Our target is a clan AA aspartic protease from a Candidatus Bathyarchaeota archaeon.

Here is its sequence: MVVRVKILVETDKGKNIESSAILNSGYESDVCEIALPRKVAKKIGILLKKGVMENYGTAGPSIRVKRIPNAVRVYLVTEDRKVGPVTADAIILGSDEILLNDKLIDEFGVVLEKVGEGLWRFKDDPVSTIRKSVKAQKW

And here is the starting antibody Fv, with its heavy chain (HC) and light chain (LC) each numbered sequentially: VH: EVQLVESGGGLVQPGGSLRLSCAASGFPVGLYDIHWVRQAPGKGLEWVAYIRLDLGLTSYADSVKGRFTISADTSKNTAYLQMNSLRAEDTAVYYCAREEKEEGNHLGMAYWGQGTLVTVSS VL: DIQMTQSPSSLSASVGDRVTITCRASQSILSILAWYQQKPGKAPKLLIYSASRLQSGVPSRFSGSRSGTDFTLTISSLQPEDFATYYCQQYLSTPYTFGQGTKVEIK

Every structure and effect we discuss is computed, from comparisons of predicted complexes, and none is measured.

Consider LC S50N/Y96L, which is predicted to worsen binding. At LC position 50, asparagine hydrogen-bonds to the backbone of target D80, just as serine does. But LC Y96 hydrogen-bonds to target K82, and leucine, having no hydroxyl, finds no lasting contact. That is the likelier cost, and the starting design remains our template.

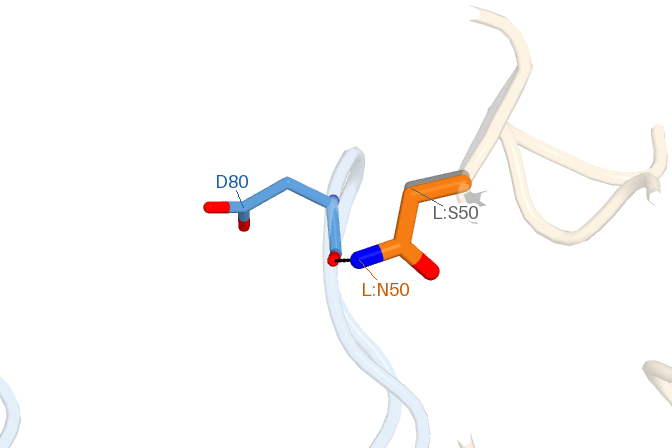
LC S50N beside target D80, with the old side chain in gray, the new one in orange and target residues in blue. Here and below, any dashes link polar atoms that lie close in one sampled model; some don't hold up in repeat predictions, and the text doesn't count them.

For this binder, LC L30A/L92D severely hinders predicted binding. In the template, both leucines rest against target V77. LC L30 also touches target E79, and the LC L92 backbone hydrogen-bonds to target K82. The variant cannot be placed reliably, so we can only infer that shrinking one leucine and charging the other removes useful nonpolar cover.

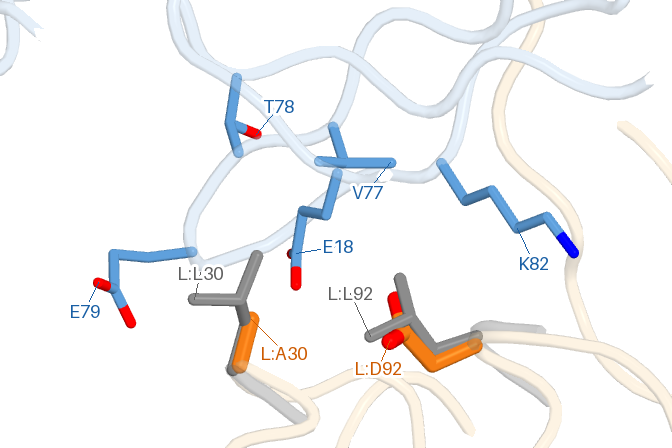
LC L30A/L92D laid onto the template's pose, near target E18, V77, T78, E79 and K82.

In terms of modelled binding, HC H106Y/LC L92E is a long step backward. HC H106, in CDR-H3, lies against target Y75 and K82 and hydrogen-bonds to the backbone of target K82 and G84. Tyrosine may fit poorly there, or glutamate may be unwelcome beside the nonpolar target V77. With the variant's position uncertain, we cannot separate the two.

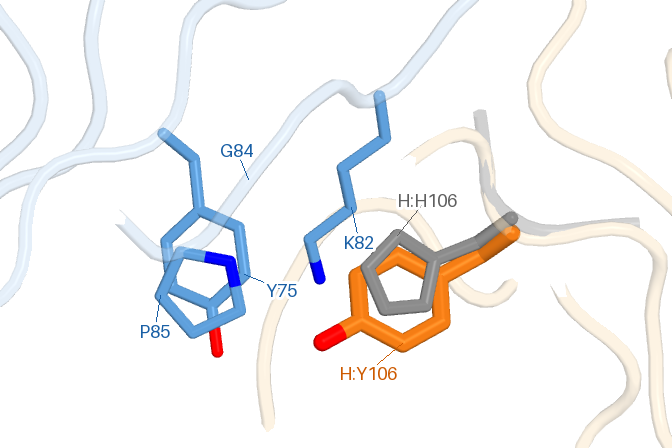
HC H106Y with target Y75, K82, G84 and P85.

Following HC L57V/LC L92Q, the complex shows greatly impaired binding in the prediction. Valine still touches target R73, although the backbone of nearby HC L55 loses its hydrogen bond to that arginine. Glutamine keeps the backbone bond to target K82 but gives up leucine's contact with target V77. So even an uncharged polar residue may be a poor substitute here, though the HC mutation could share the blame.

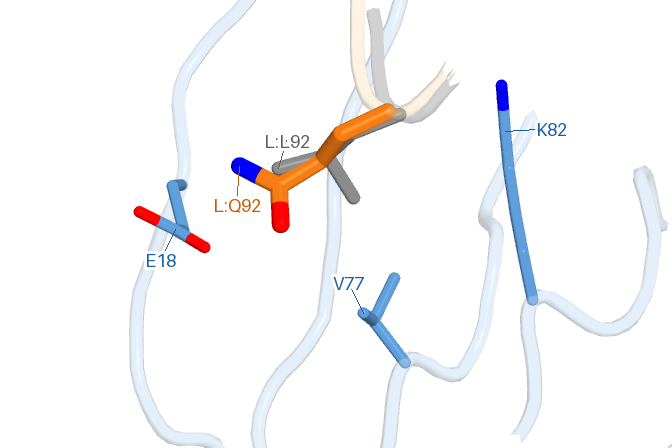
LC L92Q with target E18, V77 and K82.

With LC L30N/T94H, the binder's predicted hold on the target tightens. In CDR-L1, asparagine gives up leucine's contact with target V77, stays against target E79, and now touches target T78 and hydrogen-bonds to its backbone. An amide suits exposed loop backbone, which may explain the gain. LC T94 only grazes target E10 and N16, and histidine only grazes target E10 and Y75. Both mutations enter the template.

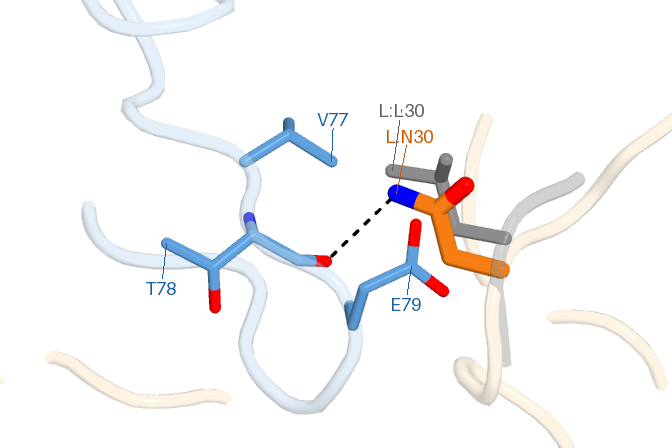
LC L30N with target V77, T78 and E79.

Consider HC L55W with LC I32Y/H94F, which is expected to worsen binding sharply. In the template, HC L55 touches target P85 and bonds through its backbone to target R73, LC I32 sits against target R81 and K82, and LC H94 is peripheral. The variant has no dependable placement. Crowding by the larger rings is plausible, but we cannot say where.

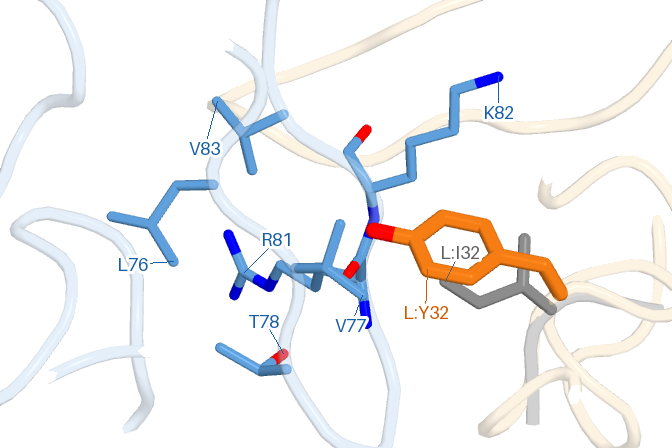
LC I32Y laid onto the template's pose, beside target residues L76 to T78 and R81 to V83.

For this binder, HC Y50G/LC I32Y badly hinders predicted binding. Again, no trustworthy complex emerges. HC Y50 only brushes target E10 and Y75, though removing its ring could unsettle the antibody's own loops. Since LC I32Y recurs, we suspect that tyrosine is too bulky beside target R81 and K82, but it has not been tested alone.

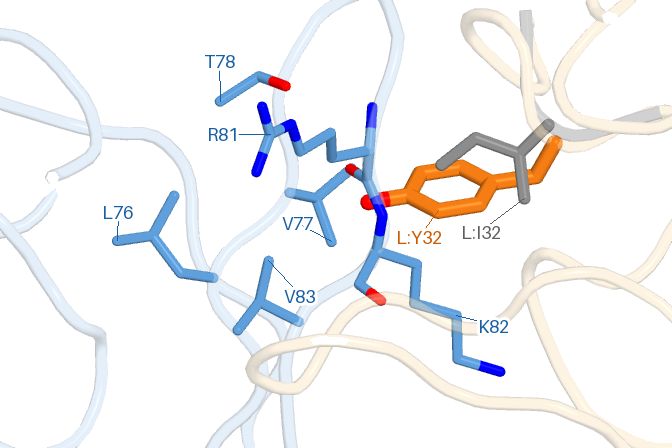
LC I32Y laid onto the template's pose, near target V77, R81, K82 and their neighbors.

In terms of computed binding, LC I32T/Y91S is a step backward from the template. The smaller, more polar threonine loses isoleucine's contact with target R81 and K82. Serine loses the bond from the LC Y91 backbone to target K82, and the binder docks differently. Serine has the same backbone atoms, so the original side chains probably help hold this region in place.

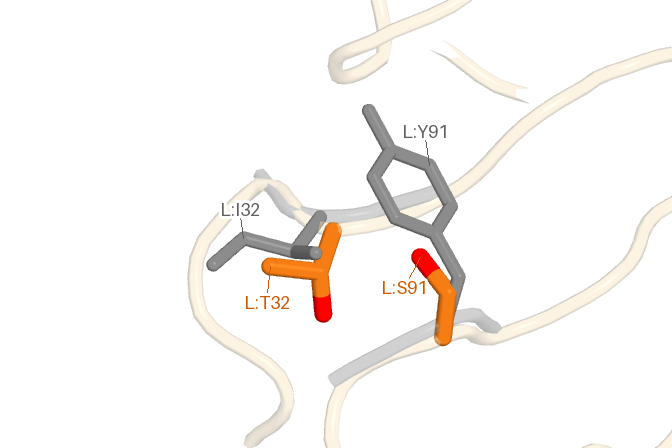
LC I32T/Y91S, with the template laid onto the variant's pose and no target residue close enough to draw.

Following HC P28D/G104M, the modelled complex shows improved binding. HC position 28 makes no persistent target contact before or after. At HC position 104, methionine keeps glycine's backbone bond to target G84 and adds a flexible, nonpolar side chain that lies against target V83, G84, V86 and F108. This probably outweighs what is lost: the HC K101 bond to target G84, and the contacts of HC E103 with target D124 and LC N30 with target T78. We carry both mutations forward.

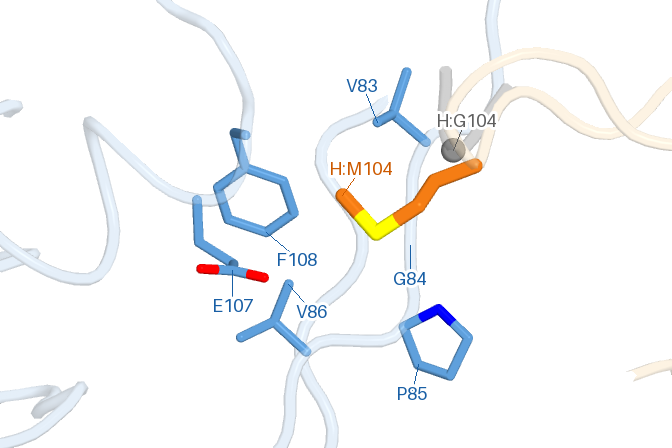
HC G104M with target V83, G84, P85, V86, E107 and F108.

With HC L57W and LC S31F/I32E, the predicted hold loosens drastically. In the template, HC L57 touches target R73, LC S31 hydrogen-bonds to the backbone of target E79, and LC I32 meets target R81 and K82. Glutamate might seem a good partner for those basic residues, but it sacrifices nonpolar contact with their long stems. The variant's placement is too uncertain to single out a cause.

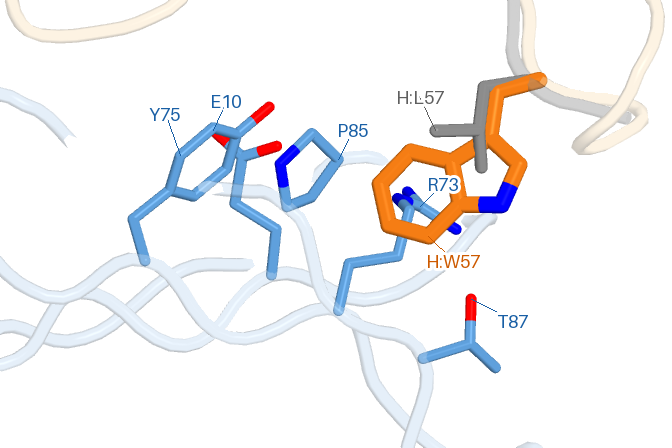
HC L57W laid onto the template's pose, near target E10, R73, Y75, P85 and T87.

Consider HC N105W with LC N30Y/Y91W, which tends to worsen binding in the model. HC W105 still touches target R81 but drops asparagine's bond to the target K82 backbone. LC Y30 trades the bond to target T78 for one to target E18, and touches target V77 and E79. LC W91 keeps its backbone bond to target K82. Hydrogen bonds also appear elsewhere, to target E10, R73 and D80, so the contacts do not readily explain the decline.

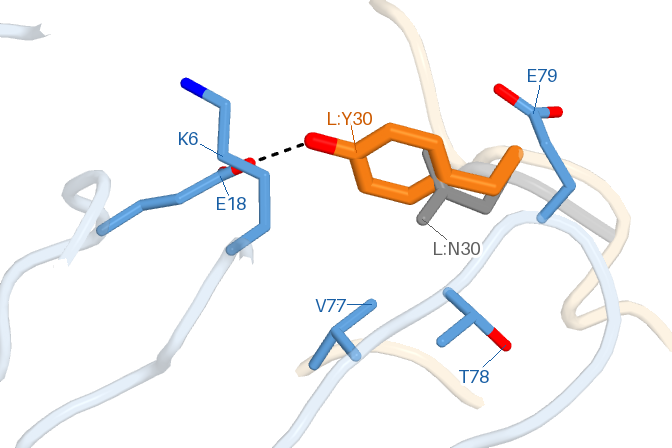
LC N30Y with target K6, E18, V77, T78 and E79.

For this binder, LC S31T/S93R is predicted to be roughly binding-neutral. Threonine, another small hydroxyl residue, reproduces serine's bonds to the target E79 backbone. LC S93 only skims target L8, E10 and K82. Arginine leans on target L8 but forms no salt bridge with the nearby glutamates. We keep the template as it is.

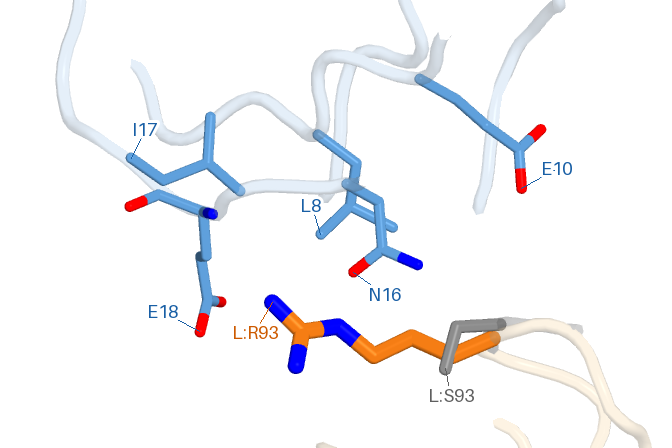
LC S93R with target L8, E10, N16, I17 and E18.

In terms of predicted binding, HC M104V/LC S31H is a major setback. Histidine preserves the bonds to target E79, and valine preserves the backbone bond to target G84. But the short, branched valine rests only against target V83, falling short of target V86 and F108. This suggests that methionine's reach matters, although histidine's bulk may also carry a cost.

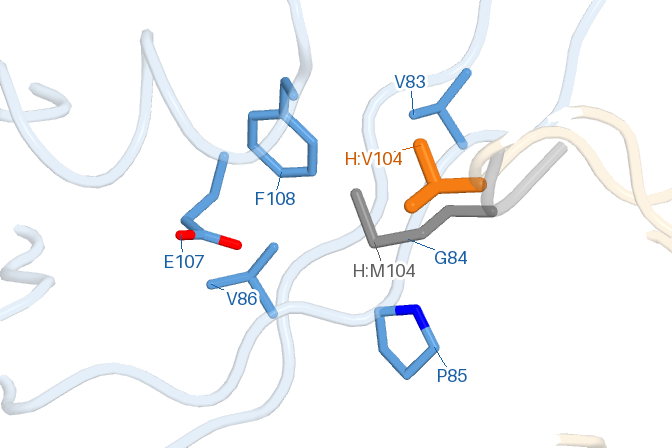
HC M104V with target V83, G84, P85, V86, E107 and F108.

Following HC L57Q/N105V and LC S93H, the complex shows improved computed binding. HC Q57 stays against target R73, and its amide adds a hydrogen bond to target E10. HC V105 keeps the contact with target R81 without asparagine's bond to target K82, so that bond seems dispensable. LC H93 settles against target L8 and E18, well beyond serine's glancing touch. Meanwhile, LC N30 regains contact with target T78, and LC L92 reaches target L8. The credit cannot be divided, and all three mutations are kept.

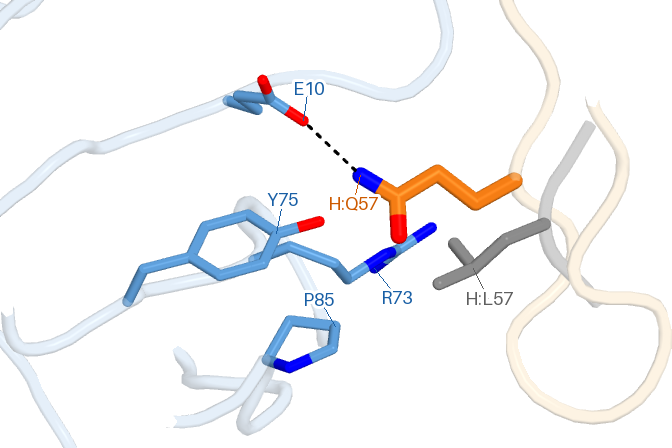
HC L57Q with target E10, R73, Y75 and P85.

That gives us the best design, carrying HC P28D/L57Q/G104M/N105V and LC L30N/S93H/T94H. It is predicted to bind far better than the start, with a confidently modelled interface.

Here is its sequence: VH: EVQLVESGGGLVQPGGSLRLSCAASGFDVGLYDIHWVRQAPGKGLEWVAYIRLDLGQTSYADSVKGRFTISADTSKNTAYLQMNSLRAEDTAVYYCAREEKEEMVHLGMAYWGQGTLVTVSS VL: DIQMTQSPSSLSASVGDRVTITCRASQSINSILAWYQQKPGKAPKLLIYSASRLQSGVPSRFSGSRSGTDFTLTISSLQPEDFATYYCQQYLHHPYTFGQGTKVEIK

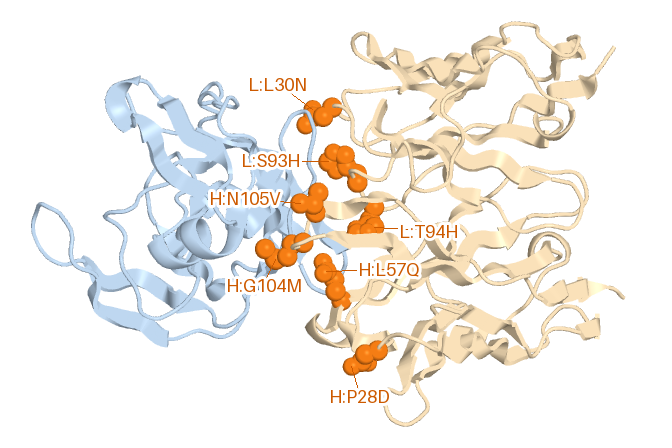
The whole final complex, with the target in pale blue, the binder in pale orange and side chains that differ from the start as orange spheres.

So what does this target want? The predictions favor a binder that grips the loop from target T78 to P85, largely through backbone hydrogen bonds. Target K82 is central, held by HC H106 and LC Y91, L92 and Y96. Around target T78 and E79, they favor asparagine at LC 30, serine or threonine at LC 31, and the salt bridge from LC R66.

They also favor nonpolar side chains of the proper size: methionine at HC 104 reaching toward target V86, isoleucine at LC 32 and valine at HC 105 against target R81, leucine at LC 92 over target V77, and leucine at HC 55 beside target P85. Along the neighboring strands, polar residues suit: HC Q57 and LC H94 bond to target E10 in the final model, and LC H93 covers target L8 and E18.

Remembering that every mutation was tested in company, we would avoid polar or acidic replacements for LC L92, changes to LC I32, shortening HC M104, removing the LC Y96 hydroxyl, and crowding the interface with new tryptophans, tyrosines or phenylalanines.